Researcher: What surface does this antibody Fv cover on the PRD domain of ManR, a Bacillus subtilis transcriptional regulator?

The target: KFLHYEVDFVTKEIKSLQKKHSLYFTDETFESLLLHTLLMVRRIKMKQPISLSPKEMAAVKKKKEYQWTFACLQRLEPVFAIRFPEEEAVYLTLHILGGKVRYPLQ

The starting design: VH: QVQLVQSGAEVKKPGSSVKVSCKASGYTFTDYTISWVRQAPGQGLEYLGYIAPISGATNYNEKFKGRVTITADKSTSTAYMELSSLRSEDTAVYYCARNPLKPEDERNGNVWGQGTMVTVSS VL: DVVMTQSPLSLPVTLGQPASISCRSSQSVLKFVNDNRLNWFQQRPGQSPRRLIYKASNRASGVPDRFSGSGSGTDFTLKISRVEAEDVGVYYCMQDRYLPETFGQGTKLEIK

This is the structural model for those sequences.
């Protein structure tokens, strides 16, 4: 369904995000982010836009996690031959904000 | 030195196809994209599409979708652009151009081939 | 598609004098903080295009410092502080925030 290079590039960017910002996603969260990022690439190529409320867009765009997500997606754009719309960056940010992380002391 | 060398001029009849090559040297081919841009006589520049050789991913200008095919051969560091169902308005110089994959490489990342004249006439 | 509009389309300049070219986009090409996806290209007579400016204001490698770019969002300017004979040619702005990438109509710079 997804090509080996697609999985590798997205995996690399999620791992970089984790390292840069000291995040420790659970395996489930990591796999969910990977899947949703790959599905984003497919939606963009098929011109199947997603829609999010303006209120949610504005709220999420203020989060530092949005900036992190945007930077990762920027690096994927030339490799996948796409330009991501802001809605997709917001959508992926919501998955990060709702994701589970491992904590050393919990 | 970074260089993109394109195949020679072509004269084609309406309804036929043309395939232009773009051979890269002097850099790691898979670290950059190759875009194709054309220029009709006396006119401005027009984007056709691009390929990322590392992935094989392509984007095509929808104006030409269905008629343009862009490919890359990593073993020869060569990109190709094929335009089918040629019309007289496709008469132009066709350029390949390199662009970087990484934002930090933008300063010296853009390099152009010498251009290939394609003339479409009956 | 994003429409890029240049003015003037013809720019006669006295040698040694400054020149200024305007480019306006039909929608913002600012992608993120200070990342204006606006490029300037020079095409000398009989030659391939050459990029002068990227990200609206950064000179590409090997481009003389008499070339400068400015602007943000939808309005951009290329300036040449002192025009030299080798600057004759056509100048294009181009946005790469959106696909397809789109160019302005070109500005022909010539010495009068």
């Amino acid at each position: 369904k997804f090509l080996h290079y697609e999985v590798d590039f997205v995996t690399k960017e999620i791992k970089s995000l984790q390292k840069k910002h000291s995040l420790y996603f659970t395996d489930e969260t990591f796999e969910s982010l990977l899947l949703h990022t790959l599905l984003m690439v497919r939606r963009i190529k098929m011109k199947q836009p997603i829609s999010l409320s303006p209120k949610e867009m504005a709220a999420v765009k203020k989060k530092k996690e949005y900036q992190w997500t945007f930077a990762c997606l920027q690096r994927l754009e030339p490799v996948f031959a796409i330009r991501f719309p802001e809605e997709e960056a917001v959508y992926l940010t919501l998955h990060i904000l709702g994701g589970k992380v491992r904590y050393p002391l919990q | 030195q970074v260089q993109l060398v394109q195949s020679g001029a072509e004269v084609k009849k309406p309804g036929s196809s043309v395939k232009v090559s773009c051979k890269a040297s002097g850099y790691t081919f898979t670290d950059y994209t190759i875009s194709w841009v054309r220029q009709a006589p006396g006119q401005g520049l027009e984007y056709l599409g691009y390929i990322a050789p590392i992935s094989g991913a392509t984007n095509y200008n929808e104006k030409f979708k269905g008629r343009v095919t862009i490919t890359a051969d990593k073993s020869t560091s060569t990109a190709y652009m094929e335009l089918s169902s040629l019309r007289s308005e496709d008469t132009a110089v066709y350029y390949c151009a390199r662009n970087p994959l990484k934002p930090e490489d933008e300063r010296n990342g853009n390099v152009w081939g010498q251009g290939t004249m394609v003339t479409v006439s009956s | 598609d994003v429409v890029m509009t240049q003015s003037p389309l013809s720019l006669p300049v006295t040698l040694g004098q400054p020149a200024s070219i305007s480019c306006r986009s039909s929608q913002s090409v600012l992608k993120f903080v200070n990342d204006n996806r606006l490029n300037w290209f020079q095409q000398r007579p009989g030659q391939s295009p050459r990029r002068l400016i990227y990200k609206a204001s950064n000179r590409a490698s090997g481009v003389p410092d008499r070339f400068s770019g400015s602007g943000s969002g939808t309005d951009f300017t290329l300036k040449i502080s002192r025009v030299e004979a080798e600057d004759v040619g056509v100048y294009y702005c181009m946005q790469d925030r959106y696909l397809p990438e789109t160019f302005g109509q070109g500005t022909k710079l010539e010495i009068k």

Modeller: It covers a helical face from Phe70 to Val79, the following loop around Arg83, and nearby Tyr5 and Phe9. Antibody residues are marked heavy or light and numbered sequentially along each chain; all others are the target's. The structures and binding effects are computed estimates that only experiments could confirm.

Researcher: The first round puts phenylalanine in place of heavy Leu101, which rests against Pro78 and Val79 from CDR-H3. What happens?

Modeller: Computed binding goes down, so the starting design remains the reference, our best so far. The ring touches only Pro78, and heavy Tyr50 loses its backbone hydrogen bonds to Glu77 and Pro78 while gaining a bond to Arg83. The extra bulk probably shifts the fit.

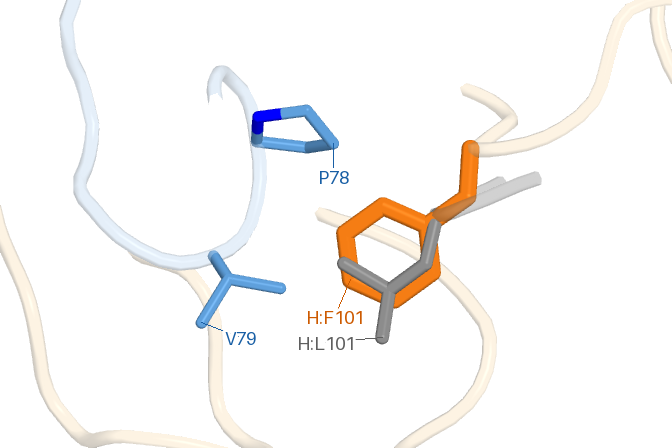
Phenylalanine (orange) in place of heavy Leu101 (gray), with the target's Pro78 and Val79 in blue. In every panel, a dashed line is a polar contact in that particular model; the description keeps to bonds found in a majority of the models.

Researcher: Light Lys31, in CDR-L1, touches Phe70 and forms a salt bridge with Glu77, near the similarly charged Arg83. What about asparagine in its place?

Modeller: It ranks lower. Asparagine only grazes Gln74, and seems too short to replace lysine's contacts.

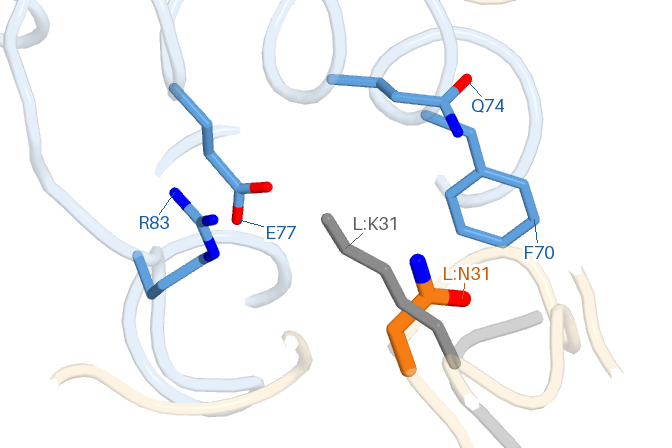
Asparagine in place of light Lys31, with Phe70, Gln74, Glu77 and Arg83.

Researcher: And tryptophan in place of heavy Leu101, over Pro78 and Val79?

Modeller: Computed binding goes down. Tryptophan keeps both contacts and reaches Phe9, but heavy I54's side chain loses its own contact there. Both aromatic edits suggest this spot accommodates large rings poorly.

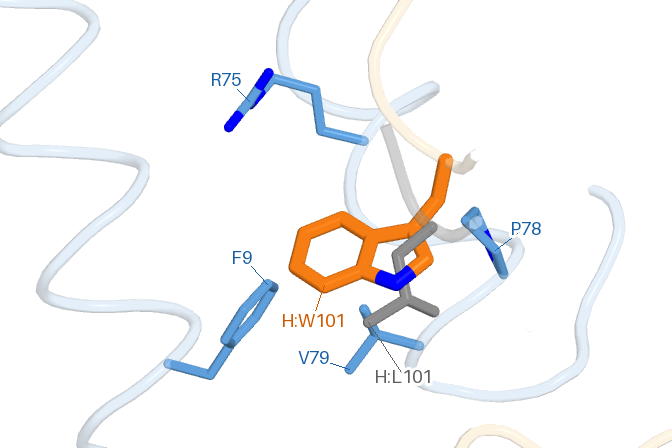
Tryptophan in place of heavy Leu101, with Phe9, Arg75, Pro78 and Val79.

Researcher: What of glutamate in place of heavy Thr58, a CDR-H2 residue that brushes Lys45 and Ala81?

Modeller: The ranking is about level, and threonine stays. Glutamate merely skims Ala81, so its charge apparently finds no partner.

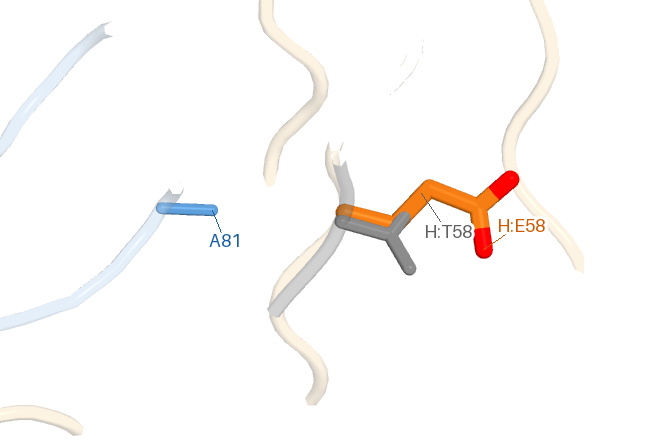
Glutamate in place of heavy Thr58, with Ala81.

Researcher: Next is tyrosine in place of light Phe32, which lies against Gln67 and Phe70 in CDR-L1.

Modeller: Computed binding hardly moves, so the reference stands. Tyrosine keeps those contacts and adds Tyr66, while heavy Tyr50 loses its bonds to the target backbone. Gains and losses may cancel.

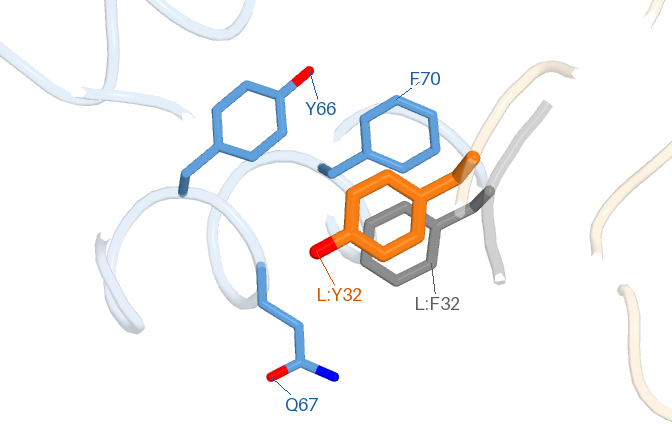
Tyrosine in place of light Phe32, with Tyr66, Gln67 and Phe70.

Researcher: How about tyrosine in place of light Lys31, the partner of Phe70 and Glu77?

Modeller: Computed binding goes up, and this becomes the reference. The ring lies along Phe70, Gln74 and Glu77, with hydrogen bonds to Glu77 and the Gln74 backbone. Heavy Pro103 also meets Gln74, and light Arg97 bonds to the Phe84 backbone. Broad packing with a polar tip probably outweighs the salt bridge.

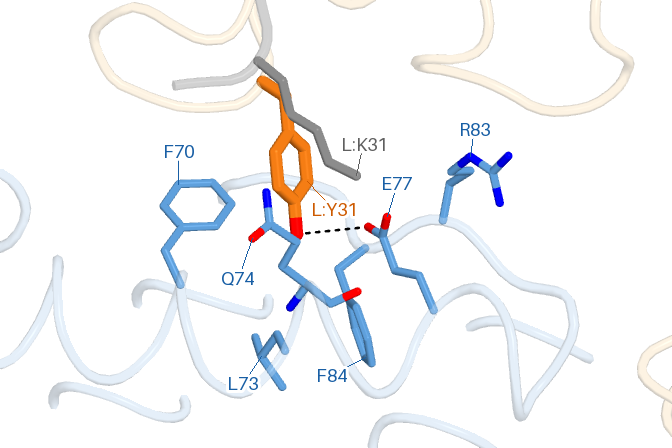
Tyrosine in place of light Lys31, with Phe70, Gln74, Glu77 and Arg83.

Researcher: And histidine in place of light Tyr98, in CDR-L3, just within reach of Arg83?

Modeller: It ranks about the same and is not kept. Histidine is equally marginal to Arg83, suggesting that neither ring contributes much.

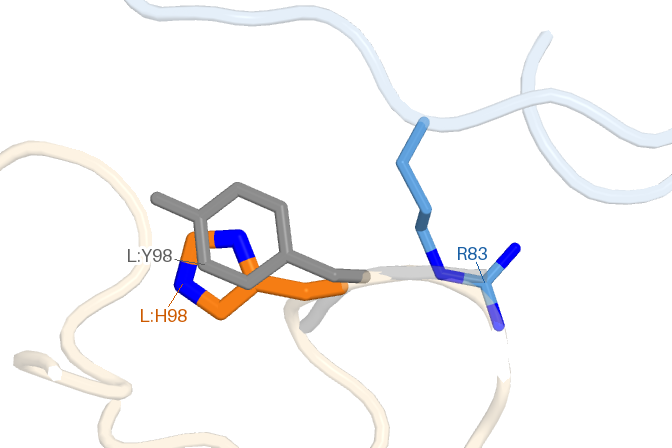
Histidine in place of light Tyr98, with Arg83.

Researcher: This round combines phenylalanine in place of heavy Ala52, isoleucine in place of heavy Lys102, and tyrosine in place of light Asp96. The alanine, in CDR-H2, touches Val79; the lysine, in CDR-H3, grazes Arg75; the aspartate, in CDR-L3, bonds through its backbone to Arg83.

Modeller: Computed binding goes down sharply. Phenylalanine contacts Phe9, Pro78 and Val79, isoleucine meets Arg75, and tyrosine keeps the backbone bond. However, heavy Glu104 loses its salt bridge to Arg75, and heavy Tyr50 its bond to Pro78. Crowding is plausible, but no single edit can be blamed.

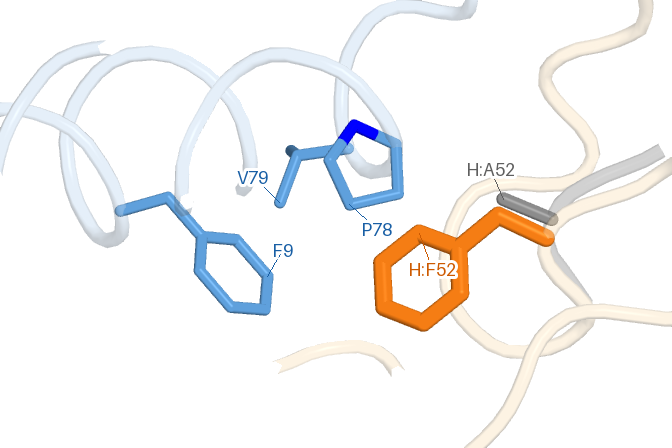
Phenylalanine in place of heavy Ala52, with Phe9, Pro78 and Val79.

Researcher: What about tyrosine in place of heavy Pro103, which sits against Gln74 and Arg75 in CDR-H3?

Modeller: That ranks lower. Tyrosine keeps Gln74 and trades Arg75 for Phe70, while light Tyr31 loses its bond to the Gln74 backbone. Compact, rigid proline may shape the loop and leave that neighbour room.

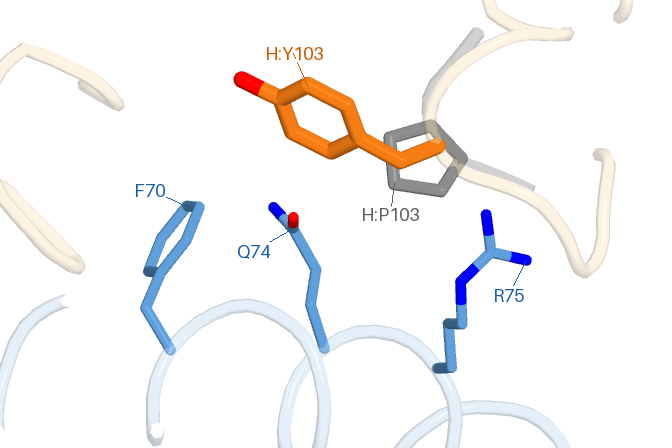
Tyrosine in place of heavy Pro103, with Phe70, Gln74 and Arg75.

Researcher: And asparagine in place of light Asp35, which hydrogen-bonds to Gln74 from CDR-L1?

Modeller: The design ranks higher and becomes the reference. The bond persists and no other contacts change, so they do not explain the gain. A neutral amide may cost less to shield from water.

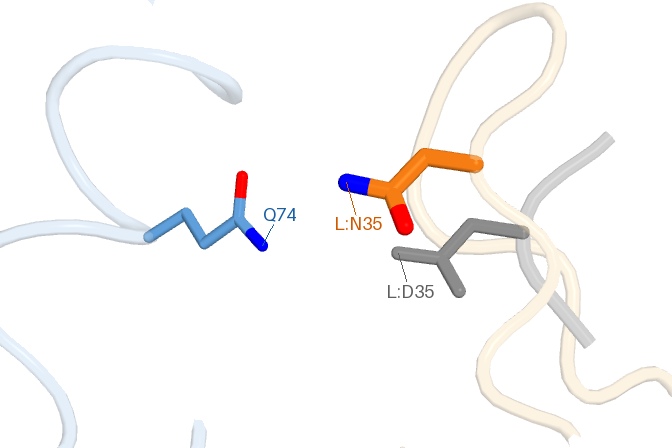
Asparagine in place of light Asp35, with Gln74.

Researcher: Now come tyrosine in place of heavy Ala57, valine in place of heavy Asn59, and valine in place of heavy Leu101. In CDR-H2, the alanine contacts Phe80 and the asparagine brushes Ala81; the leucine covers Pro78 and Val79.

Modeller: Together they rank far lower. The antibody can no longer be placed reliably on the target, leaving the new contacts and the responsible edit unknown.

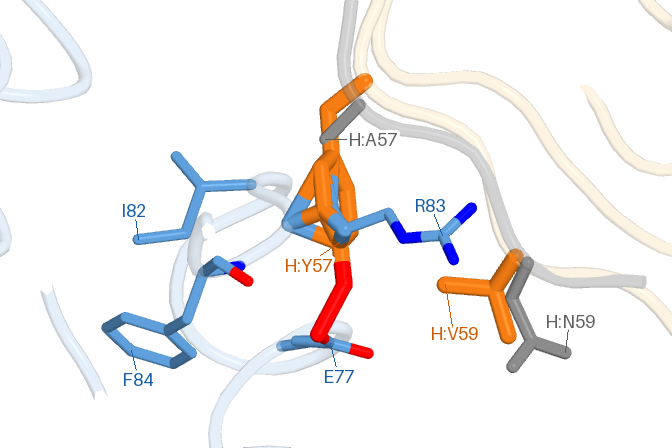
Tyrosine in place of heavy Ala57 and valine in place of heavy Asn59, with the old binder overlaid on the new pose near Glu77, Ile82, Arg83 and Phe84.

Researcher: What of valine in place of heavy Ser55, leucine in place of heavy Thr58, and glycine in place of heavy Asn59, all in CDR-H2? The serine touches Tyr5 and bonds to the Val79 backbone; the others skim Ala81.

Modeller: Computed binding goes up slightly, and all three enter the reference. Valine gives up the hydrogen bond but contacts both Tyr5 and Phe9, while leucine and glycine stay peripheral. Heavy Ala57 shifts from Phe80 to Val79, which heavy Leu101 releases. A nonpolar group may suit that aromatic patch, though no edit is isolated.

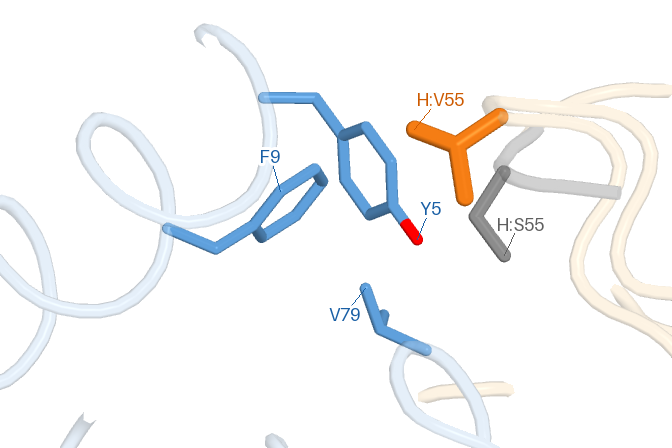
Valine in place of heavy Ser55, with Tyr5, Phe9 and Val79.

Researcher: And lysine in place of light Tyr31, which spans Phe70, Gln74 and Glu77?

Modeller: Computed binding goes down steeply. Lysine touches Phe70 and restores the Glu77 salt bridge, but loses Gln74. This supports the idea that tyrosine's packing and hydrogen bonds matter more here than charge pairing.

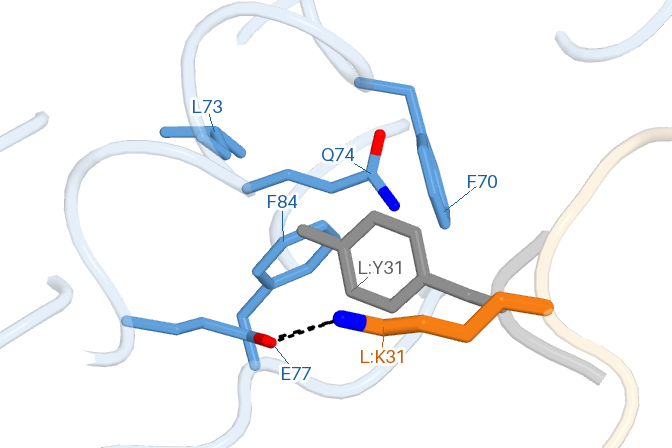
Lysine in place of light Tyr31, with Phe70, Leu73, Gln74, Glu77 and Phe84.

Researcher: How does phenylalanine fare in place of light Tyr98, at the fringe of Arg83?

Modeller: The ranking is essentially unchanged, and tyrosine stays. The contacts are the same, so the hydroxyl appears dispensable.

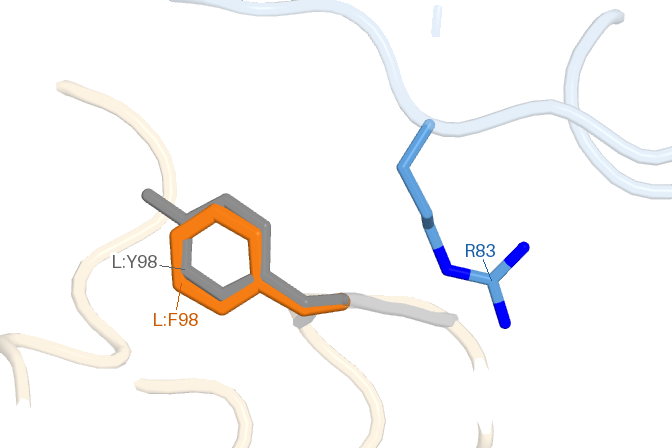
Phenylalanine in place of light Tyr98, with Arg83.

Researcher: This round has tyrosine in place of heavy Ala57, isoleucine in place of heavy Gly59, and leucine in place of light Tyr31. The alanine meets Val79, the glycine grazes Ala81, and the old tyrosine engages Phe70, Gln74 and Glu77.

Modeller: It ranks far lower, with a placement too uncertain for reading contacts. Leucine cannot make tyrosine's side-chain hydrogen bonds, and both rounds with heavy Tyr57 lose a dependable pose, but the causes cannot be separated.

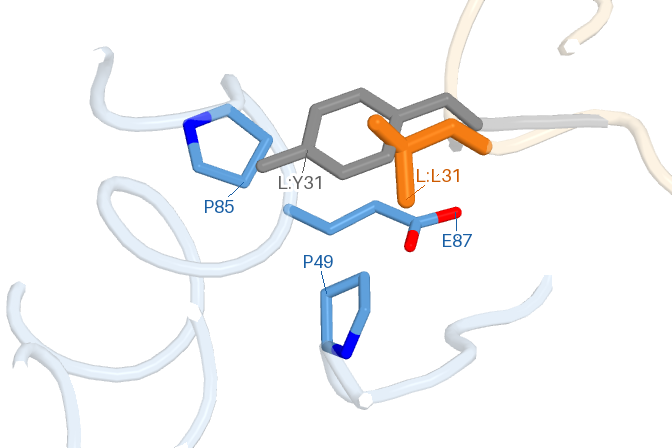
Leucine in place of light Tyr31, with the old binder overlaid on the new pose near Pro49, Pro85 and Glu87.

Researcher: Which design is best overall?

Modeller: The one carrying light Tyr31 and light Asn35 with heavy Val55, heavy Leu58 and heavy Gly59. It ranks far higher than the start, with a confidently predicted interface.

Its sequence: VH: QVQLVQSGAEVKKPGSSVKVSCKASGYTFTDYTISWVRQAPGQGLEYLGYIAPIVGALGYNEKFKGRVTITADKSTSTAYMELSSLRSEDTAVYYCARNPLKPEDERNGNVWGQGTMVTVSS VL: DVVMTQSPLSLPVTLGQPASISCRSSQSVLYFVNNNRLNWFQQRPGQSPRRLIYKASNRASGVPDRFSGSGSGTDFTLKISRVEAEDVGVYYCMQDRYLPETFGQGTKLEIK

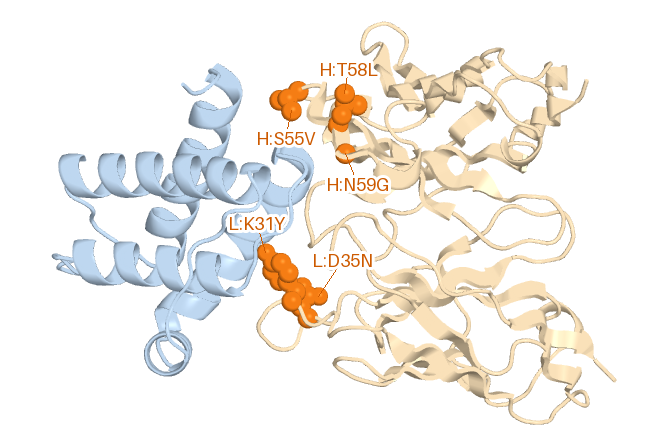
The whole complex, with the target pale blue, the binder pale orange, and side chains that differ from the start as orange spheres.

Researcher: So what does this target want from a binder?

Modeller: The predictions favor tyrosine at light 31, packing and hydrogen-bonding along Phe70, Gln74 and Glu77, and a neutral amide at light 35 facing Gln74. They prefer moderate nonpolar side chains on the heavy chain: leucine at 101 over Pro78, proline at 103 and, more tentatively, valine at 55 against Tyr5 and Phe9.

The best model also retains aromatic packing from heavy Tyr50 and light Phe32, and salt bridges from heavy Glu104 to Arg75, heavy Glu62 to Lys47, and light Glu101 to Arg83. Heavy 58 and light 98 appear tolerant. The predictions disfavor lysine or asparagine at light 31, aromatic rings at heavy 101 and 103, and possibly bulk at heavy 52 and 57, where the evidence comes only from combined edits.